Interviewer: The target is a bacterial four helix bundle protein: MGEEKENIIVDKSYAFALRVIKLYKYLTLEQREFVLAKQLLRSGTSIGANVEEAIAASSKADFVHKLNIAAKEARETSYWLRLLKDSQYIPENAFDSIHEDCLEIRKIISKILITMKSNS

The starting nanobody, numbered sequentially along its chain, is: EVQLQASGGGLVQPGGSLRLSCAASGITGSVLMRSWYRQAPGKQREVVATIVLGIPELYQDSVEGRFTISRDMAKNTVYLQMNSLKPEDTAVYFCNANLVSRLDIDYWGQGTQVTVSS

Modelled complex:
């Protein structure tokens, strides 16, 4: 237990944050879109930040709370991505790729939260 | 085909211990989580303990400190060490797995009965 552990949600949310940063750079440098880009950057990188806080949680309630925050940030990120696609700031193929990553993260977090709520 | 095989149940006195095992076969791809559930007569099935890869183990409040979930990666087997057993722990115990590639599917093992009675 003293060695580096694989952590699926940590790894995926960190990789997603890097993709969000790359998209932020495209939006600001190539498309000169700064306002929505900043919103996307904040919410998209906050997903992984809250996942990291959940892993450091000292209680089950704190863990669930931090994962719920991460889930809300992922939903917000999906909203910004859809706006950027529908306003033609990003190509549809780029949107499909990064949005699929966002949806995957949302599904993983949701499955963990459902299991933790135990209503059966 | 993914198959889970739970074993290790039995009859014990209050304060006793049991160790449940859940061997998995047919898993292809990354496992998101492995869990133990239990269902007492007339009650809904509830999660008891969960391993999410890379996250500290998670326990139902009523078993925390008494139960320990662990995993043997080489054997694809998850264990539930149950100590200081109480009559309210009496239930059928089920293991469950969720895979990253199929989050819409729960894979269930057959139940194993745990009975705690004087």
């Amino acid at each position: 237990m003293g060695e580096e552990k694989e952590n699926i949600i940590v790894d995926k949310s960190y990789a997603f944050a890097l993709r969000v940063i790359k998209l932020y750079k495209y939006l600001t440098l190539e498309q000169r879109e700064f306002v929505l880009a900043k919103q996307l950057l904040r919410s998209g990188t906050s997903i992984g930040a809250n996942v990291e806080e959940a892993i450091a949680a000292s209680s089950k309630a704190d863990f669930v709370h931090k994962l719920n925050i991460a889930a809300k940030e992922a939903r917000e990120t999906s909203y910004w991505l859809r706006l950027l696609k529908d306003s033609q700031y990003i190509p549809e193929n780029a949107f499909d790729s990064i949005h699929e990553d966002c949806l995957e993260i949302r599904k993983i977090i949701s499955k963990i939260l459902i299991t933790m709520k135990s209503n059966s | 085909e993914v198959q889970l095989q739970a074993s290790g149940g039995g009859l014990v006195q209050p304060g006793g211990s049991l160790r449940l095992s859940c061997a998995a076969s047919g898993i292809t791809g990354s496992v998101l989580m492995r869990s133990w559930y239990r269902q007492a007569p007339g009650k809904q099935r509830e999660v008891v303990a969960t391993i999410v890869l890379g996250i500290p183990e998670l326990y139902q409040d009523s078993v925390e400190g008494r139960f320990t979930i662990s995993r043997d990666m080489a054997k694809n087997t998850v264990y539930l060490q149950m100590n200081s057993l109480k009559p309210e722990d009496t239930a059928v115990y089920f293991c469950n797995a969720n895979l990253v590639s199929r989050l819409d599917i729960d894979y269930w093992g057959q139940g194993t009965q745990v009975t705690v009675s004087s």

Designer: All structures and binding changes here are predictions, not measurements.

Interviewer: What is the expected outcome of V52G+N98Q+L103R?

Designer: Much weaker binding is predicted. In the parent, Val52 in CDR2 rests against target Ile112, while CDR3's Asn98 touches target Lys111 and Leu103 lies on target Lys107 and Ile108. The mutant has no reliable pose. Losing valine's hydrophobic surface could hurt, as could putting arginine near lysines, but the swaps cannot be judged separately.

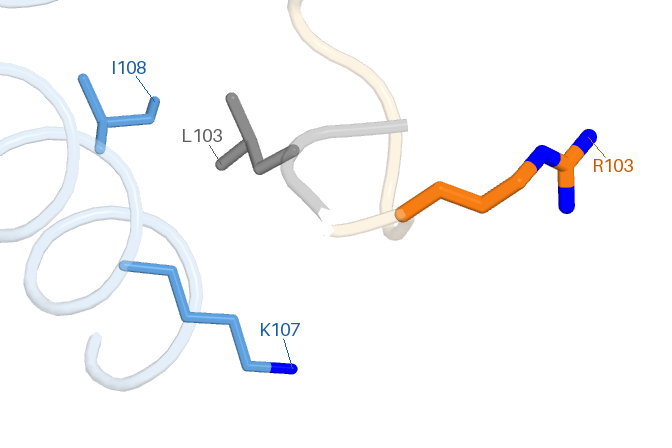
L103R, laid onto the parent's pose, near target Lys107 and Ile108, with the old side chain gray, the new one orange and target residues blue. In every panel, a dashed line is a polar contact in that particular model; a bond that most other predictions lack is treated as absent in the text.

Interviewer: What is predicted for V52R+L53S+Y59W?

Designer: Decline. These CDR2 swaps alter Val52 on target Ile112, Leu53 on target Glu6 and Ile8, and Tyr59, whose backbone hydrogen-bonds to target Lys60. Placement becomes uncertain. A charged arginine may suit Ile112 poorly, though it is not tested alone.

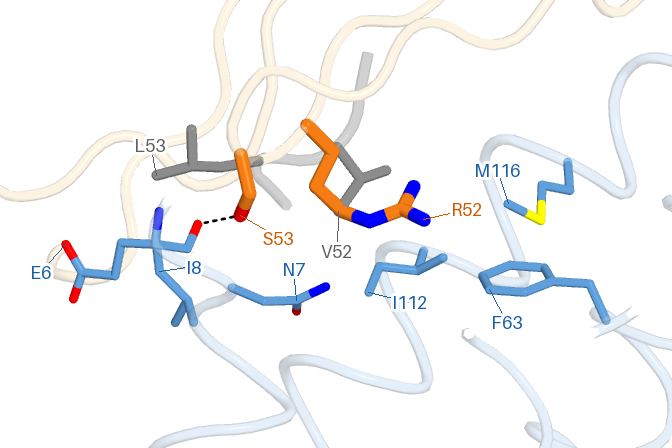
L53S and V52R with target Glu6, Asn7, Ile8, Phe63, Ile112 and Met116.

Interviewer: Does predicted binding survive S35T intact?

Designer: Yes, essentially intact. Serine and threonine at this CDR1 position both only graze target Thr115, so the extra methyl seems to matter little.

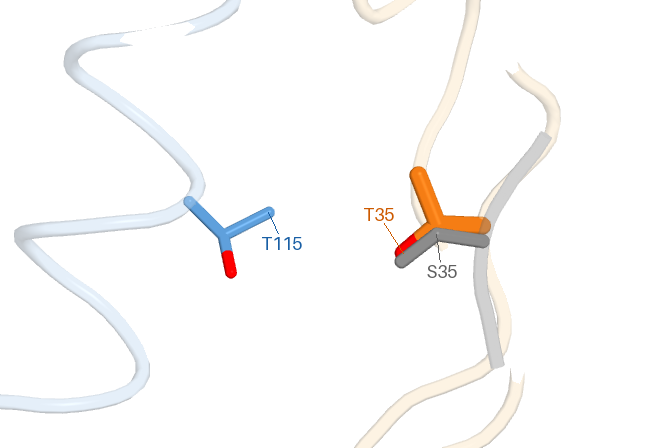
S35T beside target Thr115.

Interviewer: Would you expect L53G to help engage the target?

Designer: Yes, it should help, and this mutant becomes the parent. Leucine sits against target Glu6 and Ile8, whereas glycine merely brushes those and Asn7. Less contact does not explain a gain, though glycine's flexibility might let CDR2 settle more comfortably.

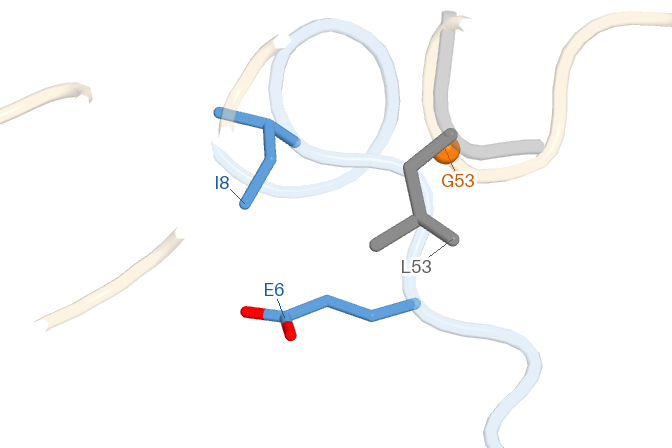
L53G beside target Glu6 and Ile8.

Interviewer: Is L32R+S35N+G53V expected to bind less well than the new parent?

Designer: Yes, far less well in the prediction. The parent's Leu32 in CDR1 nestles against target Ile108, Lys111 and Ile112, while Ser35 and Gly53 make only light contact. No dependable pose emerges for the mutant. I suspect arginine, which brings charge to two isoleucines and a lysine, but the other swaps could contribute.

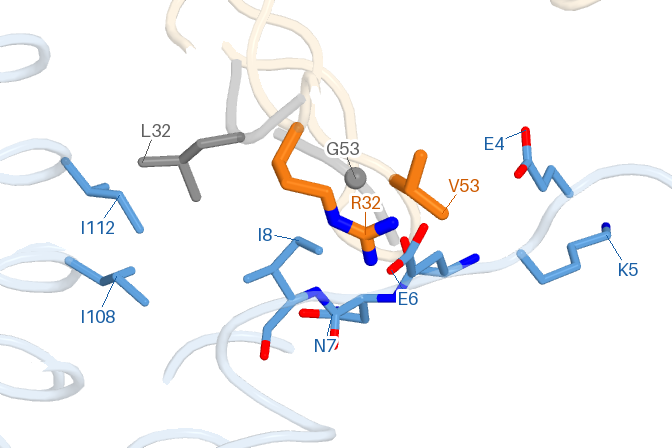
L32R and G53V, laid onto the parent's pose, with target residues including Glu6, Ile8, Ile108 and Ile112.

Interviewer: What should we expect from V31A+G53S+P56V?

Designer: Diminished binding is expected. Binder position 31 skims target Ile8 either way. Ser53 adds a hydrogen bond to target Glu6's backbone, and Val56 leans on target Phe63, where proline only brushed target Ile55. Those additions do not explain the loss. Replacing both a glycine and a proline may upset CDR2's shape.

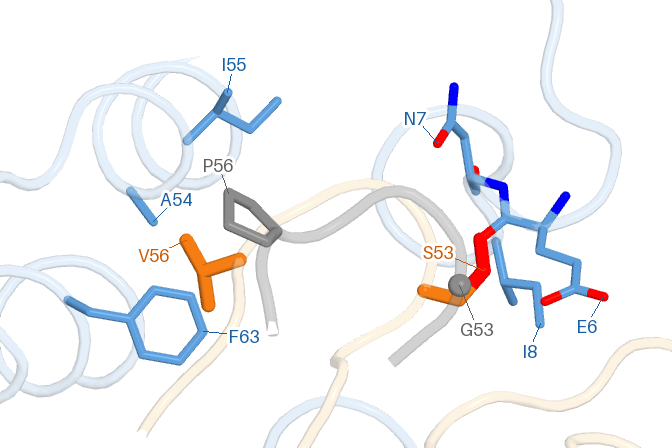
G53S and P56V with target Glu6, Asn7, Ile8, Ala54, Ile55 and Phe63.

Interviewer: A verdict on the predicted effect of S30K?

Designer: None. Ser30 in CDR1 hardly reaches target Glu6 and Ile8, while lysine lies against Glu6 and forms a salt bridge. At an exposed edge, such a bridge may only repay the cost of displacing water and restraining the lysine.

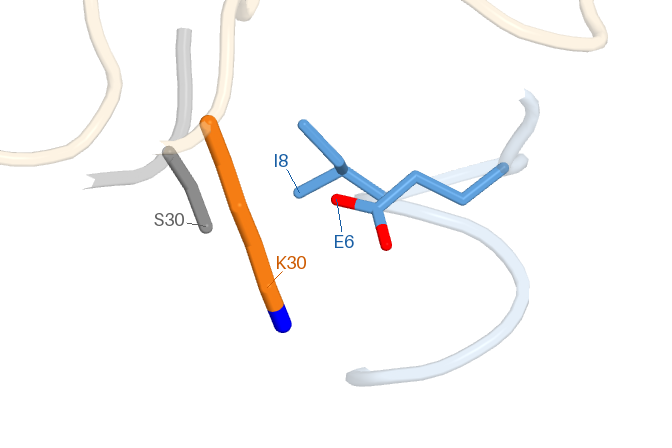
S30K near target Glu6 and Ile8.

Interviewer: Is binding expected to withstand M33G+G53N+D106E?

Designer: No, it is predicted to weaken sharply. The parent's Met33 in CDR1 covers target Lys111, Ile112 and Thr115, Gly53 makes glancing contacts, and Asp106 in CDR3 pairs with target Lys111. The mutant cannot be placed reliably. Glutamate keeps the charge, so a gap left by methionine is a plausible, unproven cause.

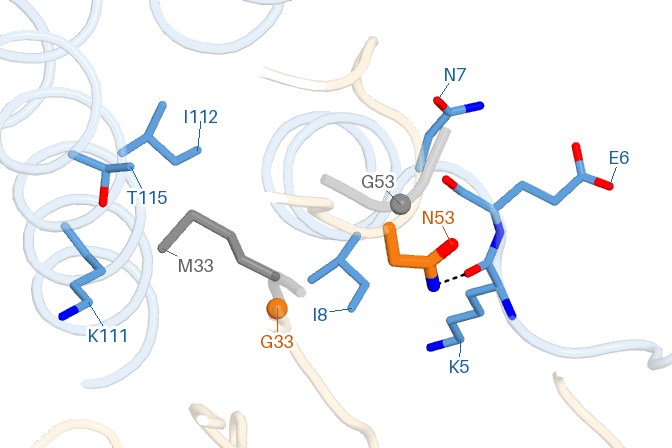
G53N and M33G with target residues including Asn7, Ile8, Lys111, Ile112 and Thr115.

Interviewer: Would you expect N98Y to help the binder?

Designer: No, it should hinder engagement. Asn98 sits against target Lys111, and with tyrosine the pose becomes uncertain. The ring may be too bulky beside a lysine that the binder's Leu32, Met33 and Asp106 already surround.

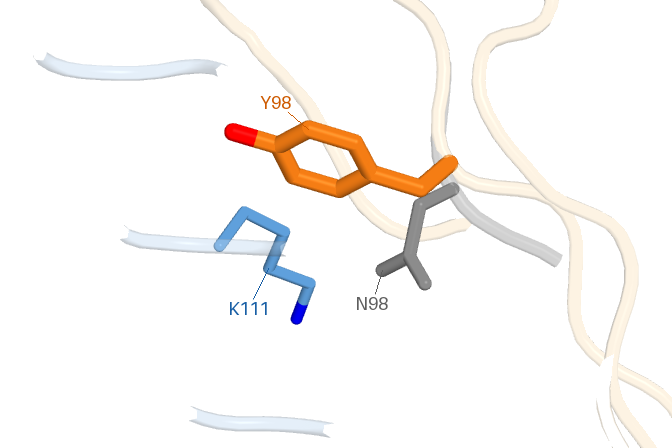
N98Y beside target Lys111.

Interviewer: Is G53Y predicted to bind less well than the parent?

Designer: No, about as well, and glycine stays. Tyrosine likewise only grazes target Glu6, Asn7 and Ile8, while contact with target Asn119 passes from framework Val47 to Glu46. A large ring is tolerated, so neither small size nor flexibility fully explains glycine's advantage over leucine.

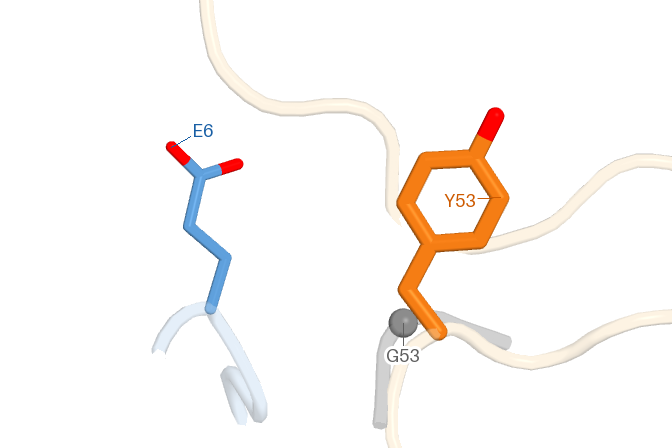
G53Y near target Glu6.

Interviewer: What is the likely outcome of I55R+L103G+D106Q?

Designer: The prediction is weaker binding. The binder's Ile55 in CDR2 rests on the target's Ile55 and Phe63. Arginine instead makes a backbone hydrogen bond to target Asn7, and binder Pro56 moves onto Phe63. Gly103 gives up leucine's hold on target Lys107 and Ile108, and Gln106 loses the salt bridge to target Lys111. These CDR3 losses could account for the decline, though none is isolated.

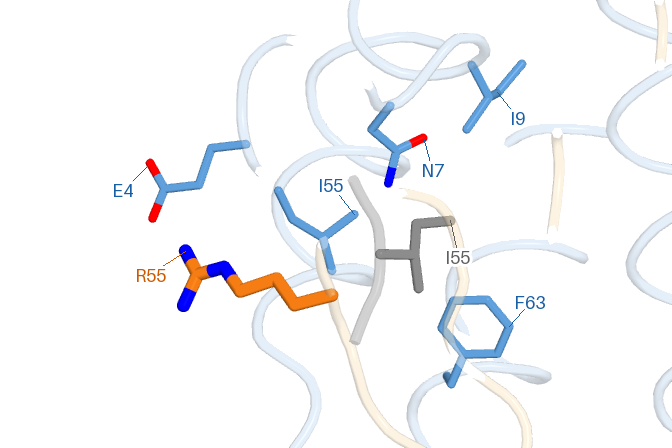
I55R with target Glu4, Asn7, Ile9, Ile55 and Phe63.

Interviewer: And a verdict on the prediction on I55T?

Designer: Improvement, making this the parent. Threonine also trades isoleucine's hydrophobic contacts for a backbone hydrogen bond to target Asn7, with binder Pro56 taking up target Phe63. Binder Leu103 replaces Asn98 against target Lys111. A small polar residue may suit the Asn7 side while its neighbor covers the aromatic ring. Arginine makes a similar shift, which adds to my suspicion of the previous mutant's CDR3 swaps.

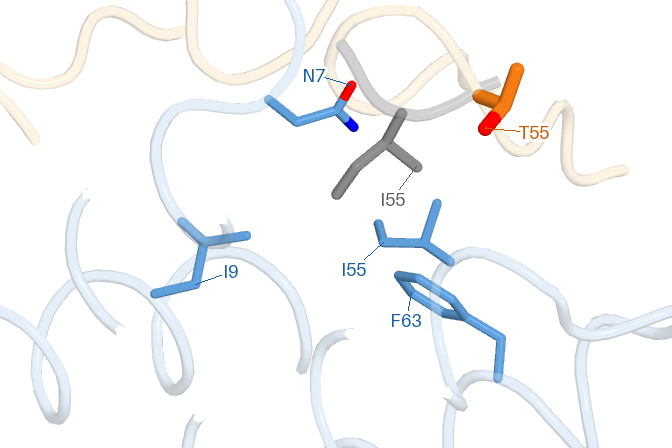
I55T with target Asn7, Ile9, Ile55 and Phe63.

Interviewer: Does modelled binding come through S30A+V31L+L103M intact?

Designer: No, it falls steeply. Ala30 loosens serine's contact with target Ile8. Leu31 reaches target Glu4, where valine had no steady partner, and binder Arg71 gains a salt bridge to Glu4. Met103 keeps leucine's partners, target Lys107, Ile108 and Lys111. These contacts do not explain so large a loss.

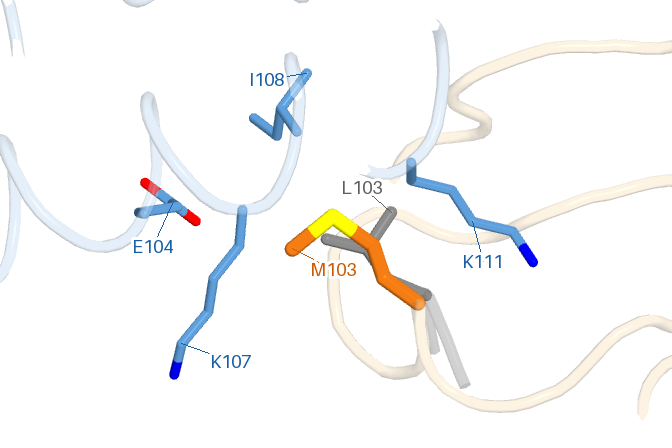
L103M with target Glu104, Lys107, Ile108 and Lys111.

Interviewer: Would you expect E57L to help?

Designer: No, it should hinder engagement severely. Glu57 in CDR2 has no steady target contact, whereas leucine settles on target Phe63. Binder Asn98 regains target Lys111, but Gly54 loses its backbone hydrogen bond with target Glu6, Pro56 leaves target Ile55, and Thr50 shifts from target Met116 to Thr115. The new hydrophobic contact seems to pull the loop out of position.

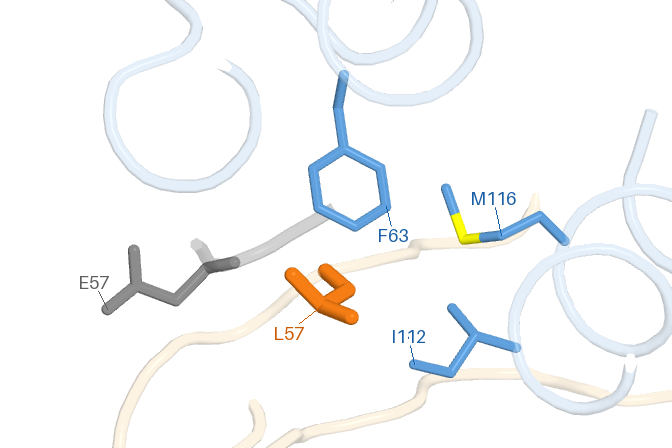
E57L with target Phe63, Ile112 and Met116.

Interviewer: Is S30P expected to bind less well than the parent?

Designer: No, it is predicted to bind about as well. Proline touches target Ile8 more lightly than serine does, so that contact appears to contribute little. The parent stays.

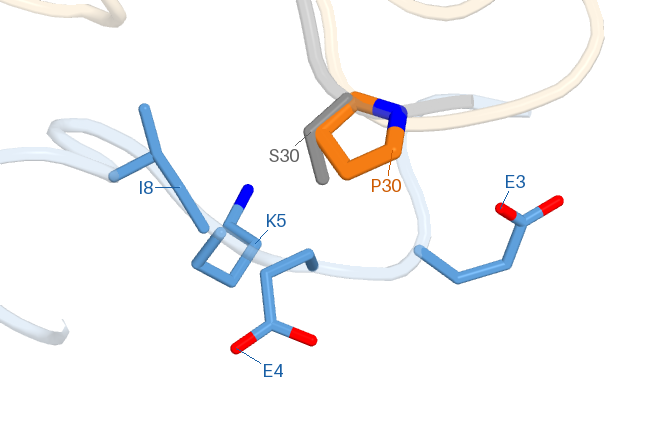
S30P near target Glu3, Glu4, Lys5 and Ile8.

Interviewer: What is the expected outcome of S30P+P56K+L58V?

Designer: Much improved binding is predicted, and this becomes the parent. Pro30 again just skims target Ile8. Lys56 keeps proline's contacts with target Ile55 and Phe63 and adds hydrogen bonds to the backbone of target Ile55 and Ala57. Lysine may suit this spot because its carbon chain can cover hydrophobic surface while its amine reaches carbonyls. Val58 retains leucine's partners, target Lys60, Phe63 and Met116.

Nearby, binder Gly53 gains a backbone hydrogen bond with target Ile8 as Gly54 loses its bond with target Glu6, and Thr55 lies against target Asn7, hydrogen-bonding through its side chain. Since S30P alone changes little, the CDR2 swaps are the likelier cause, but their shares are unknown.

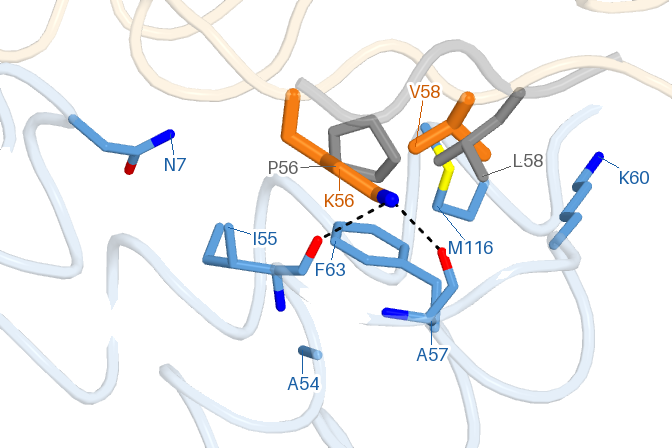
P56K and L58V with target Asn7, Ala54, Ile55, Ala57, Lys60, Phe63 and Met116.

Interviewer: Which design is best overall?

Designer: That one, carrying S30P+L53G+I55T+P56K+L58V. It has a confidently modelled interface and is predicted to bind far better than the start. Its sequence is: EVQLQASGGGLVQPGGSLRLSCAASGITGPVLMRSWYRQAPGKQREVVATIVGGTKEVYQDSVEGRFTISRDMAKNTVYLQMNSLKPEDTAVYFCNANLVSRLDIDYWGQGTQVTVSS

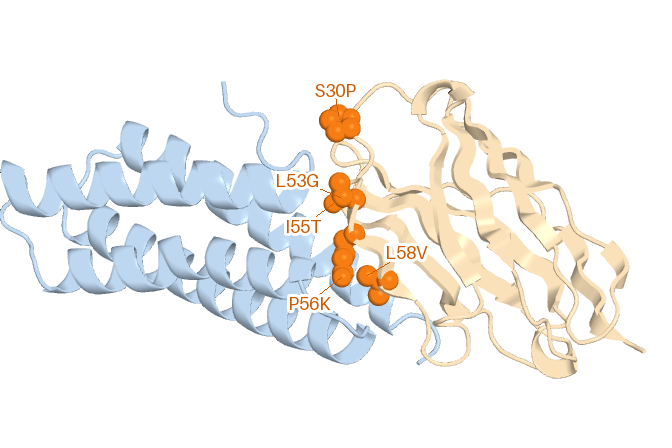
The whole final complex, with the target pale blue, the binder pale orange and side chains that differ from the start as orange spheres.

Interviewer: What does this target want from a binder?

Designer: The predictions favor hydrophobic cover for the target helix bearing Ile108, Lys111 and Ile112, supplied by binder Leu32, Met33, Val52 and Leu103, with an acidic Asp106 against Lys111. That evidence comes from contacts and combined swaps, so their individual importance is uncertain.

In CDR2, they favor glycine or tyrosine over leucine at 53, small polar threonine at 55 facing target Asn7, and Lys56 together with Val58 around target Phe63. Binder positions 30 and 35 tolerate the single swaps tried.

They argue against tyrosine at binder position 98, leucine at 57 and, more tentatively, arginine or glycine in place of the hydrophobic anchors. An added contact seems worthwhile only if the surrounding loop still fits the target.